# Recognition of a methionine-rich helix by a minibinder

An exposed, largely nonpolar helix offers a binder few hydrogen bonds to fix its position, and methionine side chains are flexible enough to present many shapes. This is the problem posed by the target, a STAS/SEC14 domain-containing protein from Myxococcaceae, whose site combines methionines, alanines and leucines with a few arginines.

Target sequence: MGNVWTLGPHKVWFEEPDTVWLATDGVYDMKLLQEMRVLVLELKKTHPVLHHIVDARKGSGMSPDVRKLMGEHPDTLPFDSSVMYGSSFAMRTMVNMMSRAQELLGRKATIKFTMVATEEEARSWTAEQREAARAAKVS

The starting binder, a minibinder of 89 residues in four helices: SDEELDAMISKAISEFMKLITRFLKKARANGGDPEIADKYLDILNDPNLKQTIKNEISDLDFLQEFVTNRKKLDKELDKKIAKLKAAKQ

All structures here are predicted, and each binding outcome is computed from the modelled interface rather than measured.

1. The first mutant carries Phe66→Met in binder helix 4, where the phenylalanine lies against target Met94, Val95 and Met98. Grafting this swap onto the starting design improves its predicted grip. Met66 keeps the two methionine contacts and gives up Val95. Elsewhere, binder Lys80 gains packing against target Leu105, and binder Glu56 loses a hydrogen bond to target Ser88. A flexible chain may settle among methionines more easily than a rigid ring. The swap is carried forward.

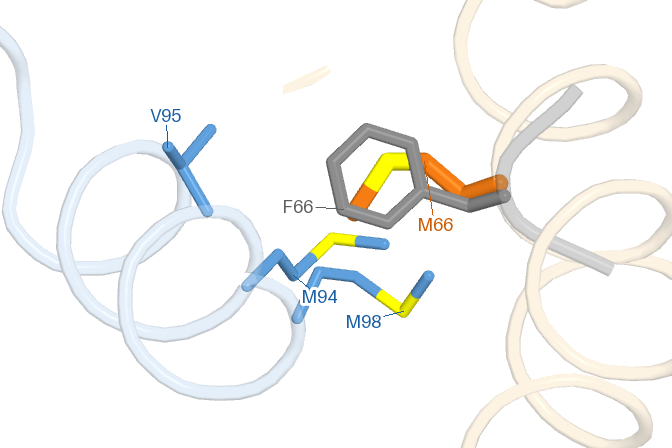
Phe66→Met beside target Met94, Val95 and Met98, with the old side chain gray, the new one orange and target residues blue. These views use one predicted model apiece and draw its polar contacts as dashes; the text follows the consensus of the predictions, so the two can differ.

2. Leu44→Phe replaces a helix 2 leucine that rests on target Met97. With this swap, computed binding comes out far weaker than for the best design so far. The ring reaches target Thr93 as well as Met97, and binder Glu56 regains its hydrogen bond to target Ser88. These added contacts do not explain the loss, though the ring may be too bulky here. Leu44 stays.

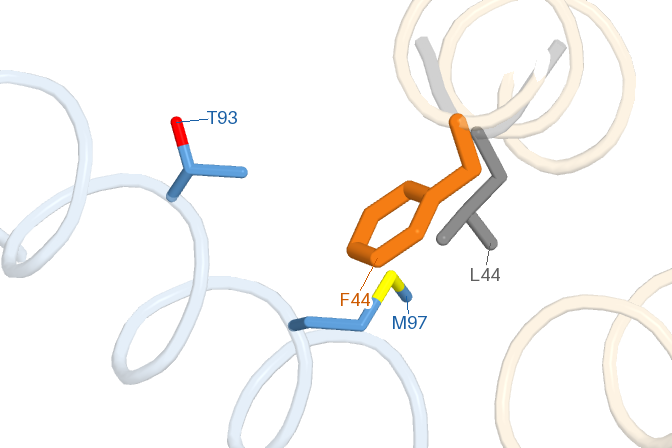
Leu44→Phe with target Thr93 and Met97.

3. Ile43→Asn alters the neighboring position, which only grazes target Thr93. As long as this swap is included, the binder is predicted to fall far short of the best design so far. Asn43 makes similarly marginal contact with target Met97, so the interface offers little explanation. Asparagine is polar and a poor helix former, and may unsettle the binder's own packing. Ile43 stays.

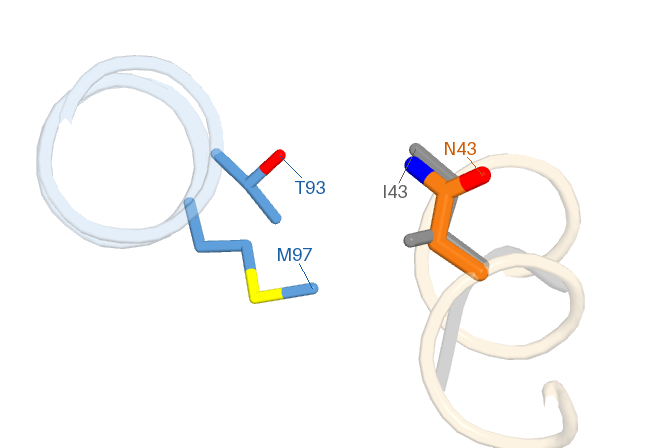
Ile43→Asn with target Thr93 and Met97.

4. Phe16→Trp in helix 1 comes together with Arg70→Ile in helix 4. Phe16 touches target Met94 and Met98, and Arg70 also lies on Met98. With both swaps, the binder is expected to bind more tightly. Trp16 spans target Met94, Met97 and Met98, while Ile70 keeps the Met98 contact. Binder Ile43 replaces Ile20 against target Met97, and binder Leu73 trades target Met98 for Leu105. Either a broader ring or the removal of a charge beside methionine could help, and this mutant alone cannot separate them. Both swaps are carried forward.

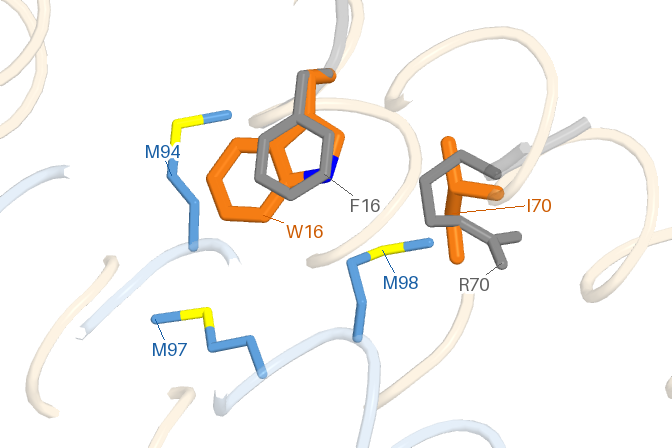
Phe16→Trp and Arg70→Ile with target Met94, Met97 and Met98.

5. Gly32→Tyr adds a side chain at a loop position that scarcely reaches target Leu104. Grafting it onto the best design so far leaves the modelled grip essentially unchanged. Tyr32 now lies on Leu104, but binder Phe23 and Ala27 lose that contact. Binder Ile36 also leaves target Arg100, while binder Leu73 gains target Ala101. The tyrosine appears to redistribute packing without improving it, and is not kept.

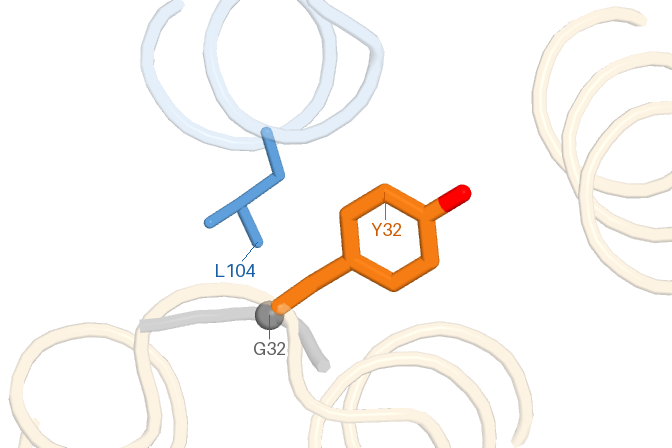
Gly32→Tyr with target Leu104.

6. Ile43→Val and Ile57→Val each remove one carbon. Ile43 contacts target Met97, and Ile57, in the loop after helix 3, contacts target Ala90 and Met91. With the pair, predicted binding comes out about equal to that of the best design so far. Both valines keep these partners, although a salt bridge between binder Asp59 and target Arg67 disappears. Smaller branched side chains seem sufficient, but neither swap is retained.

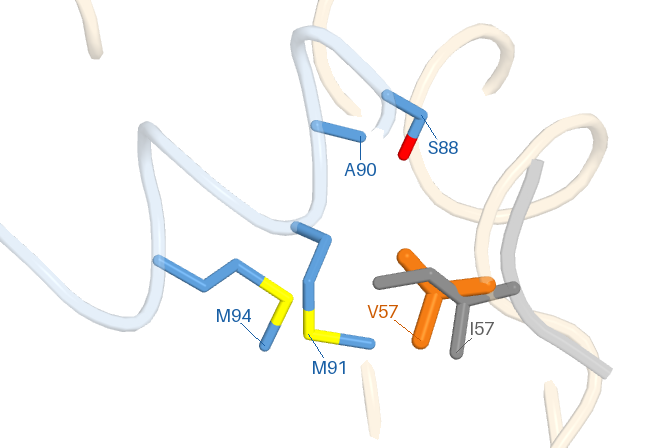
Ile57→Val with target Ser88, Ala90, Met91 and Met94.

7. Leu73→Phe enlarges a helix 4 residue that sits against target Gln102 and Leu105. With this swap included, the binder is predicted to track the best design so far closely. The ring keeps both contacts and adds target Met98, Ala101 and Arg107. Leucine may already supply the packing that matters here, and it stays.

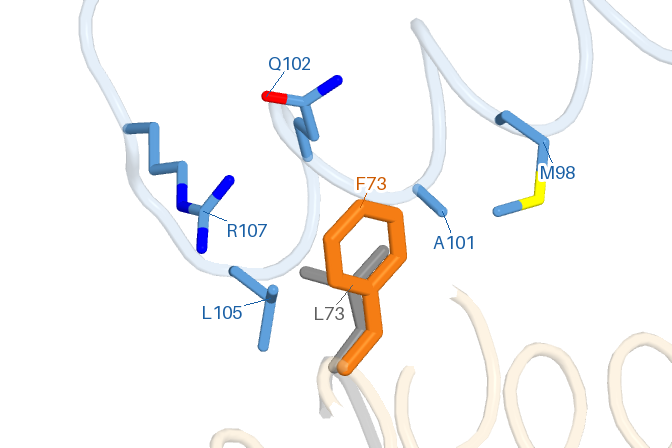
Leu73→Phe with target Met98, Ala101, Gln102, Leu105 and Arg107.

8. Phe62→Arg and Glu65→Gln both fall in helix 4. Phe62 covers target Arg67, Met91, Met94 and Val95, while Glu65 forms a salt bridge with Arg67. This mutant is expected to bind less tightly. Arg62 retains only Arg67 and Met91, bringing two positive charges close together, and Gln65 finds no stable partner. Binder Thr52 gains contact with target Phe89. Repulsion, lost nonpolar packing and the missing salt bridge are all plausible causes, with their shares unresolved. Both swaps are dropped.

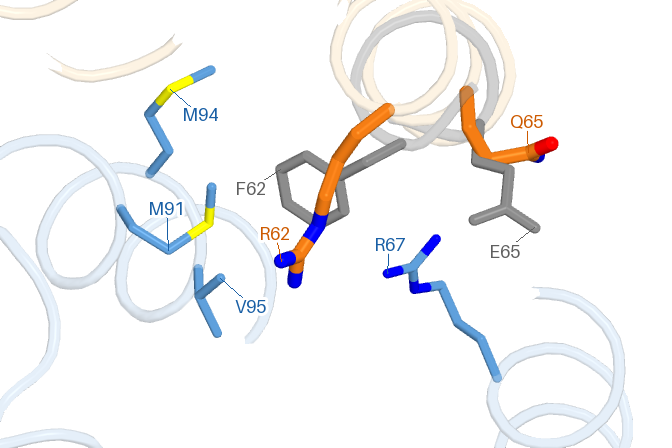
Phe62→Arg and Glu65→Gln with target Arg67, Met91, Met94 and Val95.

9. Ile20→Met changes a helix 1 residue that only brushes target Met97, Met98 and Ala101. Adding it to the best design so far leaves the predicted grip much as it was. The longer chain makes fuller contact with Met97 and Met98, perhaps to little effect because other binder residues already cover both. Ile20 stays.

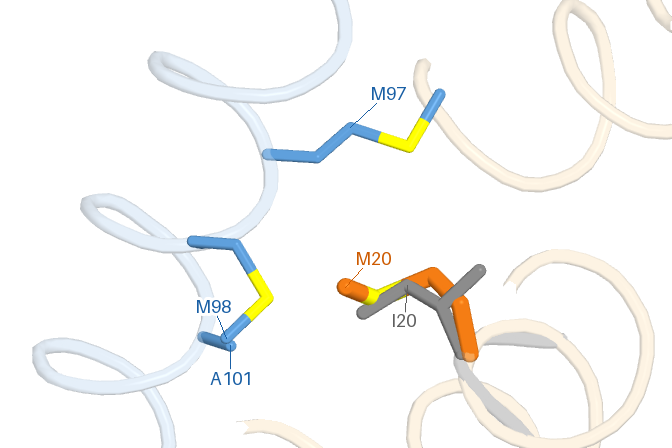
Ile20→Met with target Met97, Met98 and Ala101.

10. Leu73→Trp returns to the leucine facing target Gln102 and Leu105. Computed binding comes out about level with the best design so far. Trp73 adds target Met98 and Ala101 to those contacts. At target Arg67, binder Glu65 gains packing and binder Asp59 loses its salt bridge. As with phenylalanine, the position seems to have room for a ring but no need of one, and leucine remains.

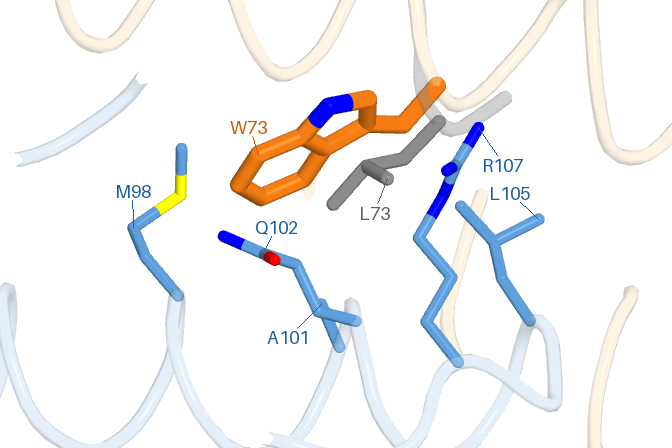
Leu73→Trp with target Met98, Ala101, Gln102, Leu105 and Arg107.

11. Glu56→Gln neutralizes a helix 3 residue that lies against target Ser88 and Ala90 and hydrogen-bonds to the backbone of Phe89 and Ala90, at the start of the target helix. Carrying this swap, the binder is predicted to keep pace with the best design so far. Gln56 preserves the packing and the Ala90 bond, and binder Thr52 gains contact with target Phe89. A neutral acceptor can apparently serve here too. Glu56 stays.

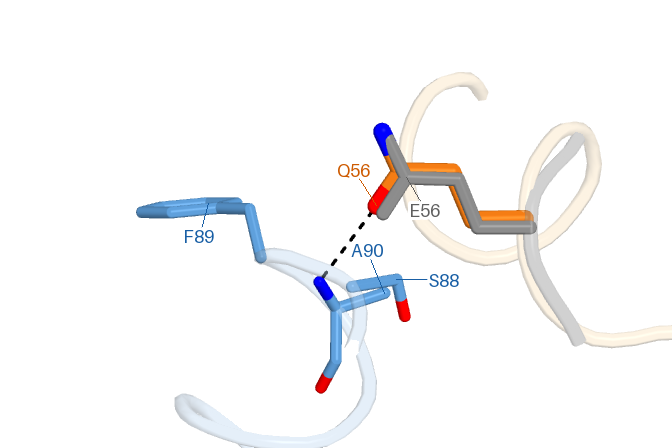
Glu56→Gln with target Ser88, Phe89 and Ala90.

12. Trp16→Phe restores the original ring where tryptophan spans target Met94, Met97 and Met98, leaving binder Ile70 in place. The mutant is expected to bind about as tightly as the best design so far. Phe16 reaches all three methionines, binder Ile20 takes over from Ile43 at target Met97, and binder Leu73 regains target Met98. Since the larger ring is dispensable, Arg70→Ile probably accounts for most of the gain in mutant 4. Trp16 remains.

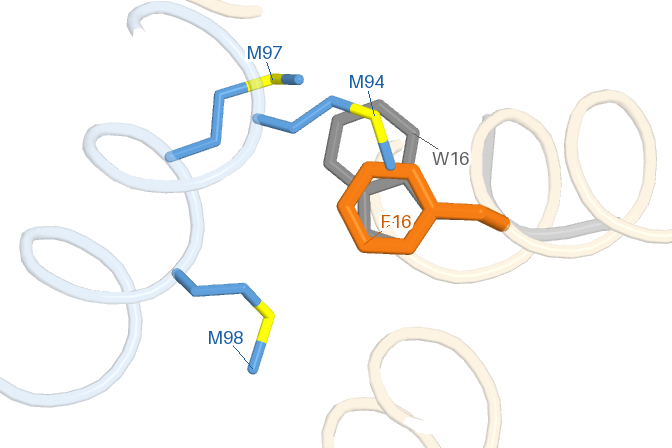
Trp16→Phe with target Met94, Met97 and Met98.

13. Asp59→Trp replaces the loop residue that forms a salt bridge with target Arg67. Grafting it onto the best design so far loosens the predicted grip. Trp59 lies on target Met91, and binder Phe62 loses contact with Arg67. The same bridge vanishes without evident cost in mutants 6 and 10, so the likelier cause is a bulky ring disturbing the loop or nearby packing. Asp59 stays.

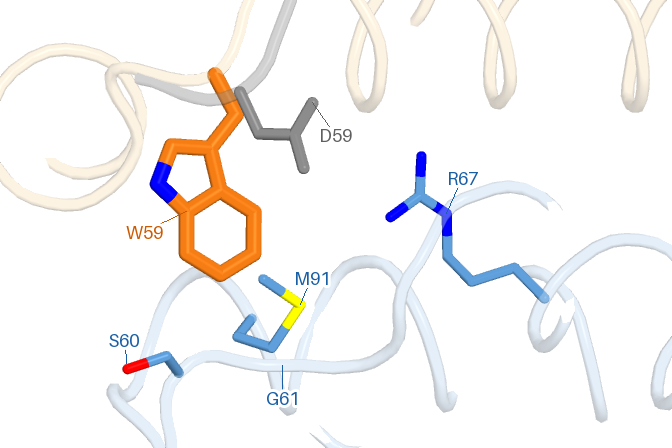
Asp59→Trp with target Ser60, Gly61, Arg67 and Met91.

14. Ile43→Thr introduces a hydroxyl where isoleucine meets target Met97. Modelled binding comes out about equal to that of the best design so far, and Thr43 keeps the contact. Like isoleucine and valine, threonine branches next to the backbone and bears a methyl group. Asparagine does neither, so shape may matter more than polarity, although that swap is made in an earlier design. Ile43 remains.

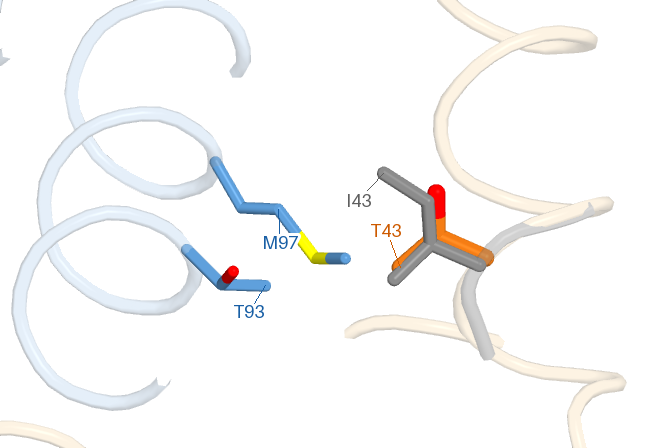
Ile43→Thr with target Thr93 and Met97.

15. Glu56→Leu and Glu65→Gln remove two carboxylates, the first bonded to the backbone of target Phe89 and Ala90, the second paired with target Arg67. As long as both are included, the binder is predicted to underperform the best design so far. Leu56 touches target Ser88 and Ala90, but its side chain cannot hydrogen-bond. Gln65 meets Arg67 through packing and a hydrogen bond, and binder Thr52 gains target Phe89. Weaker polar anchoring is the likely cause. Glu65→Gln also occurs in mutant 8 but never alone, so neither swap can be singled out. Both are dropped.

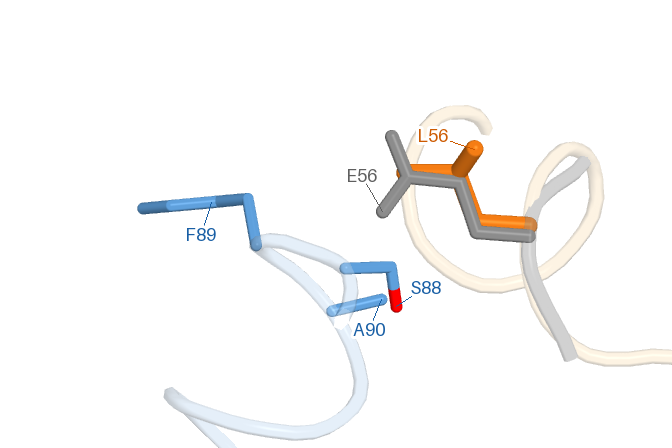
Glu56→Leu with target Ser88, Phe89 and Ala90.

16. Ile57→Val, now on its own, shortens the loop residue resting on target Ala90 and Met91. The binder is expected to hold about as tightly as before. Valine keeps both contacts, while binder Asp59 again loses its bridge to target Arg67, which suggests that this bridge contributes little. Ile57 stays.

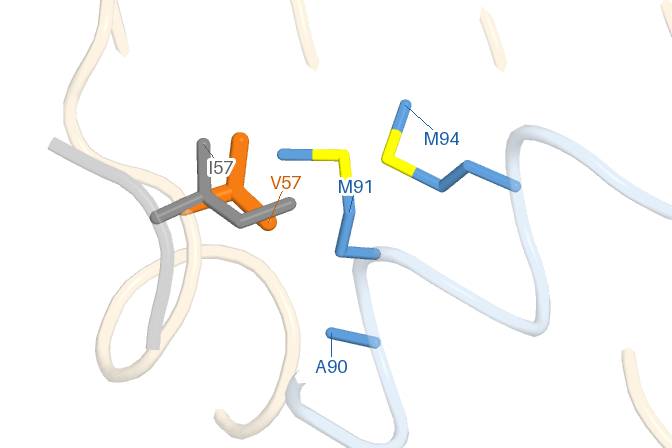
Ile57→Val with target Ala90, Met91 and Met94.

17. Asp61→Glu lengthens a helix 4 residue at the fringe of target Pro64 and Arg67. Placing it in the best design so far leaves the computed grip about the same. Glu61 reaches Pro64 more fully, but this peripheral contact probably buries little surface. The swap is not kept.

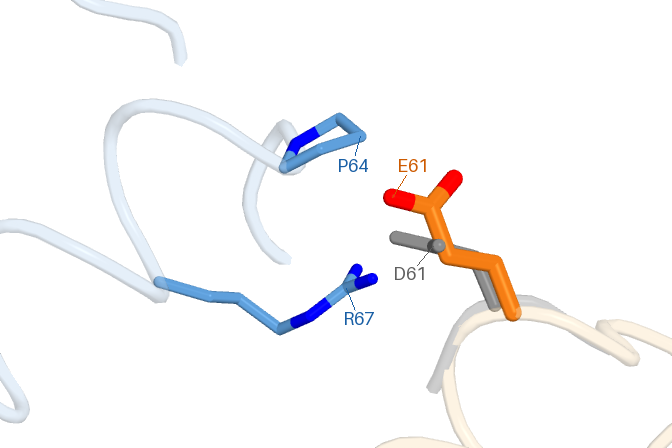
Asp61→Glu with target Pro64 and Arg67.

The best design overall is mutant 4, which combines Phe66→Met, Phe16→Trp and Arg70→Ile. It is predicted to bind far better than the starting design, and its interface is modelled with confidence.

Its sequence: SDEELDAMISKAISEWMKLITRFLKKARANGGDPEIADKYLDILNDPNLKQTIKNEISDLDFLQEMVTNIKKLDKELDKKIAKLKAAKQ

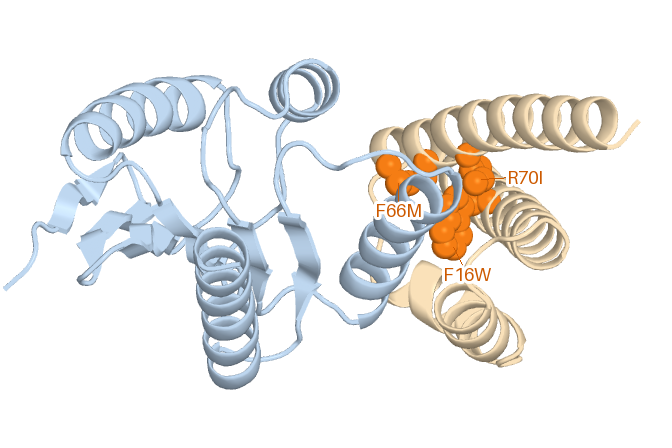
The final complex, with the target pale blue, the binder pale orange and the side chains that differ from the start as orange spheres.

The predictions favor a nonpolar surface fitted around target Met94, Met97 and Met98. On the binder, this means methionine over phenylalanine at 66, probably isoleucine over arginine at 70, phenylalanine or tryptophan at 16, leucine at 44, and isoleucine, valine or threonine at 43. Binder Phe62 and a branched residue at 57 extend this surface over target Met91, while binder Phe23, Leu73 and Leu77 cover target Leu105. At the edges, the favored designs keep a hydrogen-bond acceptor at binder position 56 and Glu65 opposite target Arg67, though the need for these and for Phe62 is inferred from paired swaps.

The predictions disfavor phenylalanine at binder position 44 and asparagine at 43 most strongly. They also disfavor tryptophan at 59, and Gln65 combined with either Arg62 or Leu56. Longer or larger side chains at 20, 32, 61 and 73 add contacts without improving predicted binding, so a good fit around the methionines appears to count for more than extra reach.